# A minibinder on the helical face of bacteriohemerythrin

The binder covers a mostly helical surface of bacteriohemerythrin from Flexistipes, where a hydrophobic patch lies among acidic and basic side chains, close to the target's C-terminal end.

Target sequence: MAIYSWKPSLSVGIDEIDSQHKQLIKYINDLSEIIDRKASQEEVRKIFDALFDYTRNHFSLEEKLMEKHDYPLYEAHKKAHDNFCDKVIAFFEDYLKGKPVEEKLVTYLGTWLITHIAKDDKDYEPFMKSAIEKESKSKWYQTLIKKIWKK

Starting binder, 93 residues: SEERRRRLREFMFLFAELKFVVKNEYGNLALYELVKEARKLYVDPVADADLDEDEVFEEILDIFDEAIEKAEEEDEELAELFRDARDRVRRIA

Predicted starting complex, target first:
């Protein structure tokens, strides 16, 4: 059963970023589904690893653009990203040790990501549109954006 | 343990970042597979109370030494990336 649905209000006005946010929501719902049907620890780890790697890479793209283009709230945004990852890893380690944290992990993932998308990522819309446009005019953009966004 | 949790967190950050860069910025699938192999050595058995972390660290360092050697033949910038990653593994341990 899906816990979170994409809504147009979550759009940040950039197709590539919206696509990544949709994929993150899908990973969270996939994780919720396999936990509900009591899938093996191996299956949970597989989905979790994909979700974590995707999340970290998504954050890395945002952080690279923010830093390169001098987004005023870069440090606060990066700190929020790092704190989220730290919390998720702590939940996951507890899960691997047999602690009953599955529901708390999924709830934290979904609540935090939806809130972050709806506010902090929404706030960066005019900056991010400008930064991506500038990146498309450089060799660095062709290499980075094509490889990252196609994932 | 508290130390194992710290190490898990640090390795997960390192491996997520390194996998991303090796695959997406350098397009080097052979080295990407070595990074995935190194990650499995620590992360997959992390809940095992009998895990010999020192032995695992040496195995991870051996994989990075292999990755450095291969990268030196192809791309010095990529070799430097793996040297930096190896130093980071030593700090995590």
């Amino acid at each position: 059963m899906a816990i979170y649905s994409w809504k147009p209000s979550l759009s940040v006005g950039i197709d590539e970023i919206d696509s990544q946010h949709k994929q993150l929501i899908k990973y969270i719902n996939d994780l919720s589904e396999i936990i509900d049907r009591k899938a093996s620890q191996e299956e949970v780890r597989k989905i979790f690893d994909a979700l974590f790697d995707y999340t970290r890479n998504h954050f890395s793209l945002e952080e690279k653009l923010m830093e390169k283009h001098d987004y005023p709230l870069y440090e606060a945004h990066k700190k929020a990203h790092d704190n989220f990852c730290d919390k998720v890893i702590a939940f996951f380690e507890d899960y691997l040790k047999g602690k009953p944290v599955e529901e708390k992990l999924v709830t934290y993932l979904g609540t935090w990501l939806i809130t972050h998308i709806a506010k902090d990522d929404k706030d960066y819309e005019p900056f991010m549109k400008s930064a991506i446009e500038k990146e498309s005019k450089s060799k660095w953009y062709q290499t980075l954006i094509k490889k990252i966004w196609k994932k | 343990s508290e130390e194992r949790r710290r190490r898990l967190r640090e390795f997960m950050f390192l491996f997520a970042e390194l996998k991303f860069v090796v695959k997406n910025e350098y397009g080097n699938l052979a080295l990407y597979e070595l990074v995935k192999e190194a990650r499995k050595l620590y992360v997959d058995p992390v809940a095992d109370a009998d895990l010999d972390e020192d032995e695992v660290f040496e195995e991870i360092l051996d994989i990075f030494d292999e990755a450095i050697e291969k990268a030196e033949e192809e791309d010095e910038e990529l070799a430097e990336l793996f040297r930096d990653a190896r130093d980071r593994v030593r700090r995590i341990a």

All structures and binding effects here come from computation rather than measurement. Each trial makes one swap in the reference, meaning the best design so far, beginning with the starting binder.

## The central patch and its charged border

Q: Does glycine in place of the binder's Ala16 damage the interface?

A: Yes, predicted binding suffers greatly. Ala16, in the first helix, rests against the target's Phe52 and Arg56, while the variant has no reliable docked position. Glycine removes the methyl group and makes helices more flexible, and either could explain the loss.

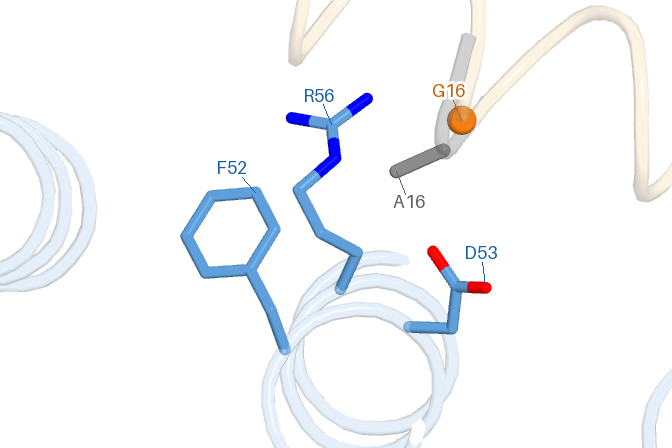
Glycine in place of Ala16 near the target's Phe52, Asp53 and Arg56, with the old side chain gray, the new orange and target residues blue, as in every close-up. Each close-up shows one of several predicted models, with close polar atoms joined by dashes; a bond that most other predictions lack is treated as absent in the text.

Q: Is glutamate in place of the binder's Arg39 likely to strengthen binding?

A: No, it is predicted to weaken it sharply. From the second helix, Arg39 forms a salt bridge with the target's Asp49. The variant cannot be placed with confidence, plausibly because reversing the charge turns attraction into repulsion.

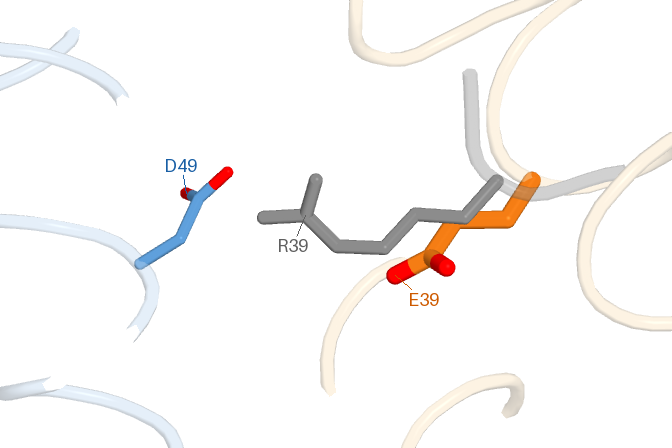
Glutamate in place of Arg39, with the target's Asp49.

Q: With serine in place of the binder's Lys23, would the complex be more or less stable?

A: Less stable, by prediction. Neither residue at this first-helix position touches the target consistently. The binder's Ala16 loses its contact with the target's Phe52, but the contacts offer no clear explanation.

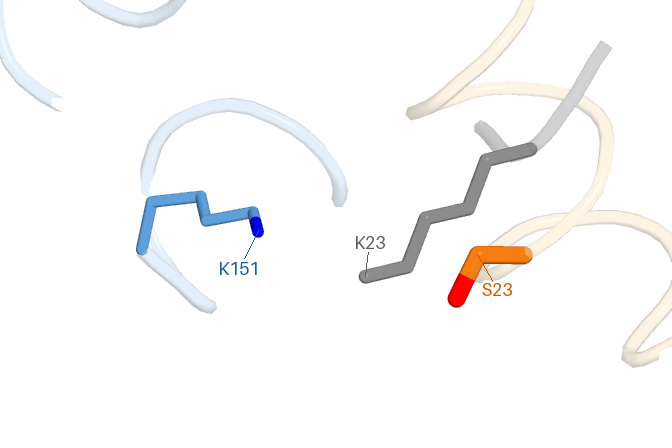
Serine in place of Lys23, with the target's Lys151.

Q: Would you expect tyrosine in place of the binder's Lys19 to help it engage the target?

A: No, it is expected to hinder engagement severely. Lys19, on the first helix, pairs with the target's Asp53, and the variant finds no convincing fit. A bulky, neutral ring cannot make that salt bridge, which probably accounts for the drop.

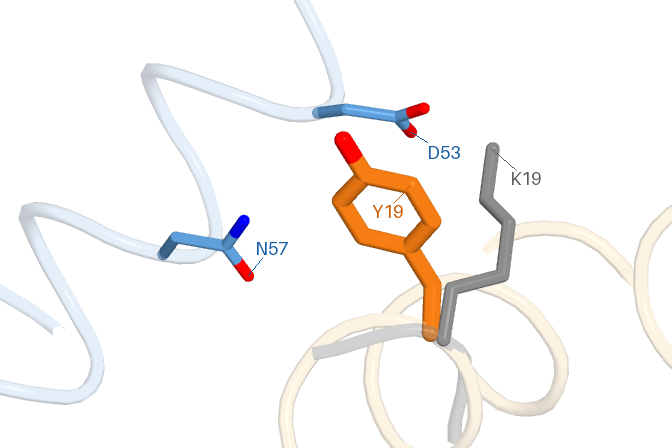
Tyrosine in place of Lys19, overlaid on the reference pose, with the target's Asp53 and Asn57.

## Asn57 and the target's C-terminal end

Q: Does the variant with glutamate in place of the binder's Phe20 outperform the reference?

A: Yes, it outperforms it in predicted binding. Phe20, in the first helix, lies against the target's Asn57 and Ile148; glutamate keeps only Asn57. The binder shifts, bringing its Leu14 onto the target's Trp149 and its Glu17 onto Ile148 and Trp149. Meanwhile its Phe13 leaves the target's Ile89, and its Ala16 leaves Phe52.

A polar side chain may suit Asn57 better, or the gain may come from the new seating. This swap is carried forward into the reference.

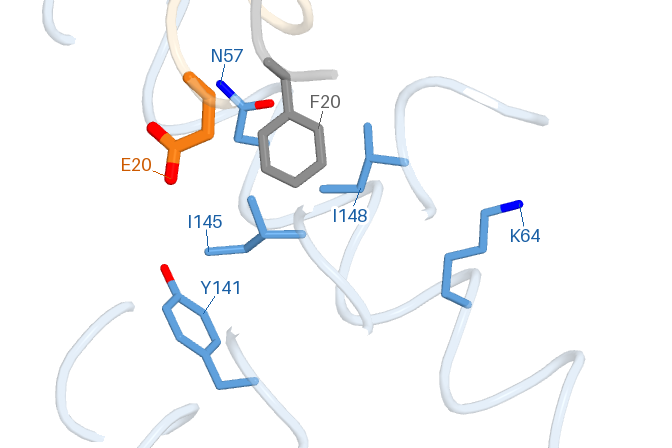
Glutamate in place of Phe20, with the target's Asn57, Lys64, Tyr141, Ile145 and Ile148.

Q: With valine in place of its Glu25, how does the binder compare with the reference?

A: It is predicted to bind comparably. Glu25, in the first helix, touches the target's Lys146, and valine adds Gln142 and Ile145. The binder's Val21 and Tyr26 also reach this stretch, and its Glu20 hydrogen-bonds to the target's Tyr141. However, its Arg9 stops packing against the target's Asp86, and its Ala47 leaves Leu96. Gains and losses may cancel, and the swap is not kept.

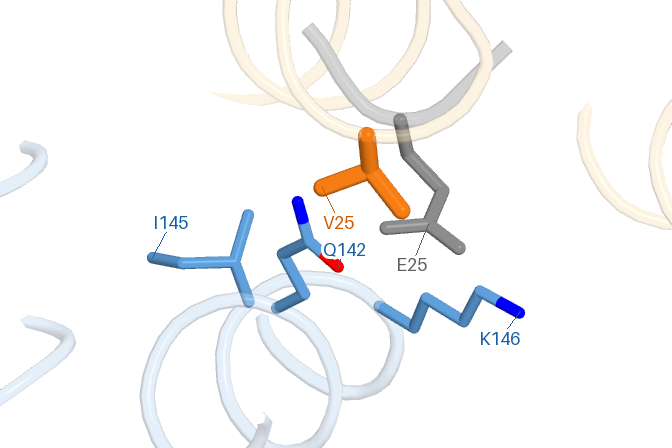
Valine in place of Glu25, with the target's Gln142, Ile145 and Lys146.

Q: Does arginine in place of the binder's Leu18 harm the interface?

A: Yes, modelled binding suffers badly. Leu18, on the first helix, leans on the target's Trp149, whereas the variant's placement is uncertain. A long, charged side chain may be a poor substitute for leucine's compact hydrophobic surface.

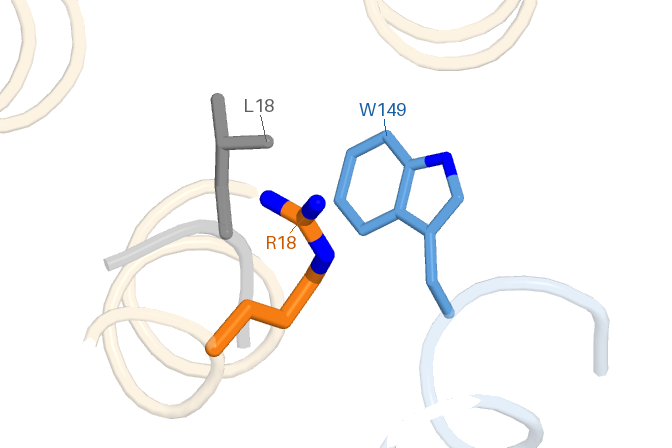
Arginine in place of Leu18, overlaid on the reference pose, with the target's Trp149.

Q: Is valine in place of the binder's Ala16 likely to tighten binding?

A: No, the prediction is much weaker binding. In the current reference, Ala16 nestles against the target's Asp53 and Arg56, and its backbone hydrogen-bonds to Asn57. No dependable complex emerges with valine. Its branched side chain may crowd this close approach, and like glycine it favors helices less than alanine does.

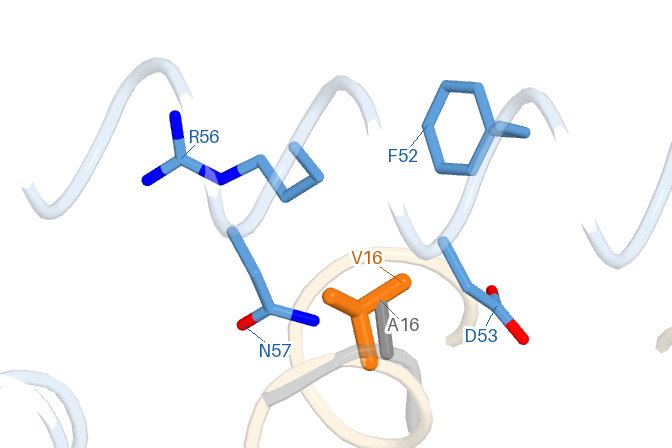
Valine in place of Ala16, overlaid on the reference pose, with the target's Phe52, Asp53, Arg56 and Asn57.

Q: Would arginine in place of the binder's Leu14 make the complex more or less stable?

A: Far less stable, as modelled. Leu14 is another first-helix contact with the target's Trp149, and the variant does not settle into a trustworthy position. Arginine may disturb hydrophobic packing while bringing positive charge near the target's Arg56 and Lys151.

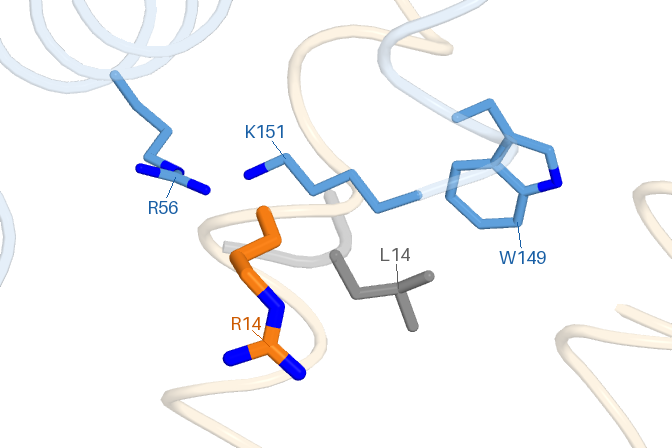
Arginine in place of Leu14, overlaid on the reference pose, with the target's Arg56, Trp149 and Lys151.

## The acidic stretch from Asp86 to Glu93

Q: Should asparagine in place of the binder's Arg5 help engagement?

A: No, it is predicted to hinder it greatly. Near the start of the first helix, Arg5 touches the target's Ala90 and forms a salt bridge with Glu93. The variant's docking is unresolved, probably because asparagine has neither the charge nor the reach for that pairing.

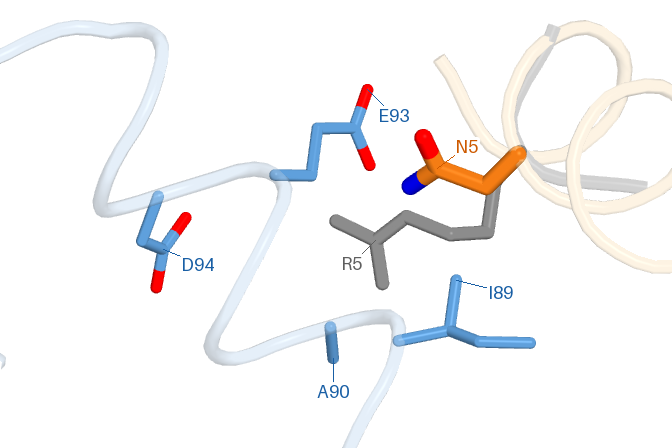
Asparagine in place of Arg5, overlaid on the reference pose, with the target's Ile89, Ala90, Glu93 and Asp94.

Q: Does the variant with tyrosine in place of the binder's Arg9 outperform the reference?

A: No, its predicted binding falls far short. One helical turn beyond Arg5, Arg9 lies along the target's Asp86 and Ile89 and pairs with Asp86's charge. The variant yields no credible arrangement. Tyrosine could supply packing surface, so the missing charge or the stiffer shape is the likelier problem.

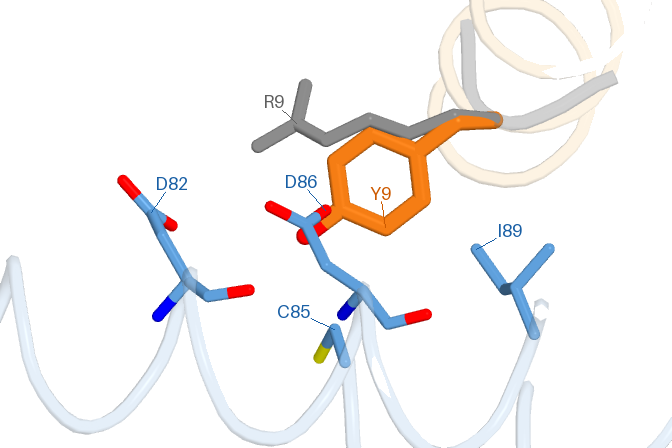
Tyrosine in place of Arg9, overlaid on the reference pose, with the target's Asp82, Cys85, Asp86 and Ile89.

## Around Arg56, Asn57 and Trp149

Q: How does the binder fare with threonine in place of its Ala16?

A: It is predicted to bind much worse than the reference. Alanine's snug fit by the target's Asp53, Arg56 and Asn57 gives way to an ill-defined complex. Threonine is branched like valine, and its hydroxyl brings no rescue. Together with glycine, these results suggest a need for a small, helix-favoring residue.

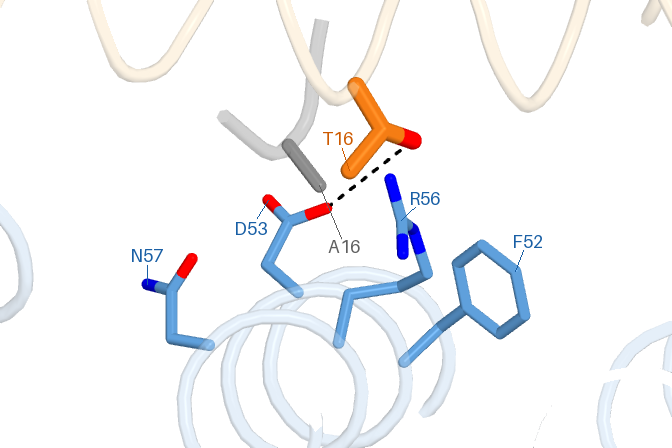
Threonine in place of Ala16, with the target's Phe52, Asp53, Arg56 and Asn57.

Q: Does isoleucine in place of the binder's Glu20 damage the interface?

A: Yes, computed binding suffers heavily. Isoleucine keeps glutamate's contact with the target's Asn57 and adds Ile148, as phenylalanine did. The binder shifts, and its Asn24 and Glu25 meet the target's Lys150 and Lys147, respectively. Its Leu14 loses the target's Trp149, and its Glu17 loses both Trp149 and Ile148. Both hydrophobic residues tried here trail glutamate, perhaps because they favor a poorer seating.

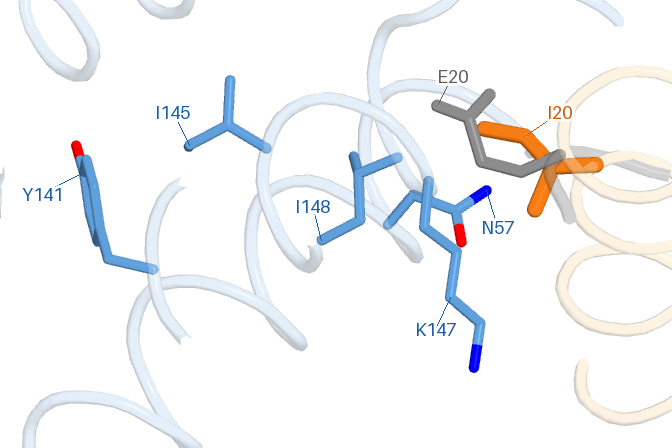
Isoleucine in place of Glu20, with the target's Asn57, Tyr141, Ile145, Lys147 and Ile148.

Q: Is phenylalanine in place of the binder's Leu81 likely to strengthen binding?

A: No, it is expected to weaken it. Leu81, in the fourth helix, touches the target's Trp149, but phenylalanine makes no lasting target contact. The binder moves, losing its Leu14 contact with Trp149, its Ala16 hydrogen bond to Asn57 and its Glu17 salt bridge to Arg56. Its Lys19 gains packing against the target's Asp53, but its Arg39 approaches the like-charged Arg45. The larger ring may unsettle the fit indirectly.

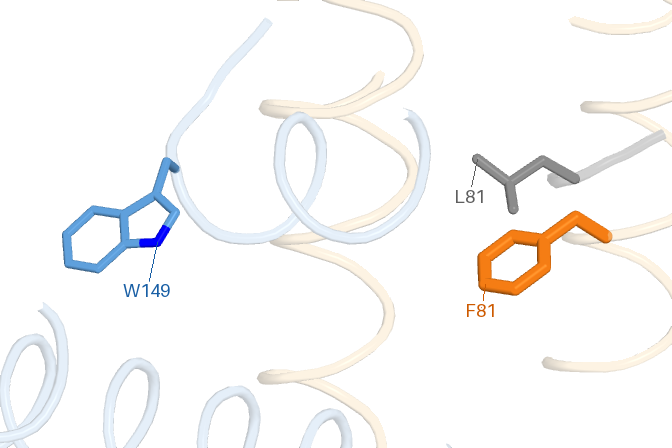
Phenylalanine in place of Leu81, with the target's Trp149.

Q: If methionine in place of Glu17 went into the binder, would the complex be more or less stable?

A: Much less stable, the prediction says. From the first helix, Glu17 forms salt bridges with the target's Arg56 and Lys151 and touches Ile148 and Trp149. The variant has no well-defined bound position. Methionine offers hydrophobic surface but no charge, suggesting that charge matters more here.

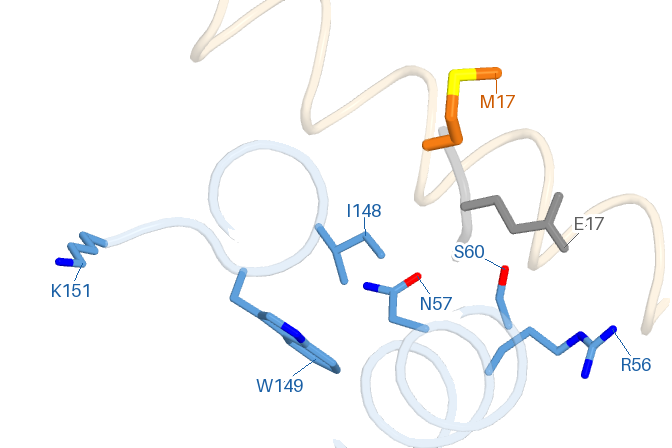
Methionine in place of Glu17, with the target's Arg56, Asn57, Ser60, Ile148, Trp149 and Lys151.

Q: Would you expect aspartate in place of the binder's Glu17 to help engagement?

A: Yes, it is predicted to help. Aspartate keeps the salt bridge to the target's Arg56 while giving up Lys151, Ile148 and Trp149. Alongside the methionine result, this points to Arg56 as the important partner, though the contacts do not show why the shorter acid does better. The swap is carried forward.

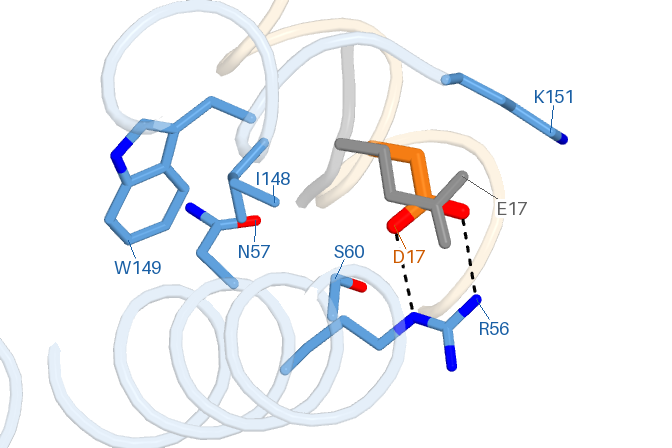
Aspartate in place of Glu17, with the target's Arg56, Asn57, Ser60, Ile148, Trp149 and Lys151.

## What this surface asks of a binder

The best design carries glutamate in place of Phe20 and aspartate in place of Glu17. It is predicted to bind far better than the starting binder, with a confidently modelled interface.

Final binder: SEERRRRLREFMFLFADLKEVVKNEYGNLALYELVKEARKLYVDPVADADLDEDEVFEEILDIFDEAIEKAEEEDEELAELFRDARDRVRRIA

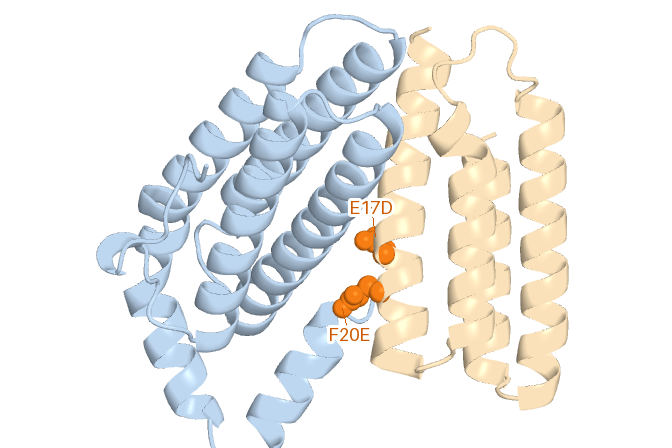
The final complex, with the target pale blue, the binder pale orange and side chains that differ from the start as orange spheres.

The predictions favor a first helix that matches the target's charges. The binder's Arg5 pairs with the target's Glu93 and Asp94, Arg9 with Asp86, and Lys19 with Asp53, while Arg39 on the second helix meets Asp49. Binder position 17 favors an acid, preferably aspartate, facing the target's Arg56. Position 20 favors glutamate, which hydrogen-bonds to the target's Asn57 in the final model.

In the middle, the binder's Leu8, Met12 and Phe13 cover the hydrophobic patch formed by the target's Phe52, Cys85 and Ile89, although no trial tests them. Binder position 16 favors alanine over smaller or branched residues.

The predictions argue against removing or reversing the paired charges, putting hydrophobic residues at binder positions 17 or 20, or shortening its Lys23 to serine. They also favor leucine over arginine at 14 and 18 and over phenylalanine at 81, even though these leucines make no steady target contact in the final model. Extra contacts with the target's C-terminal end do not by themselves improve predicted binding.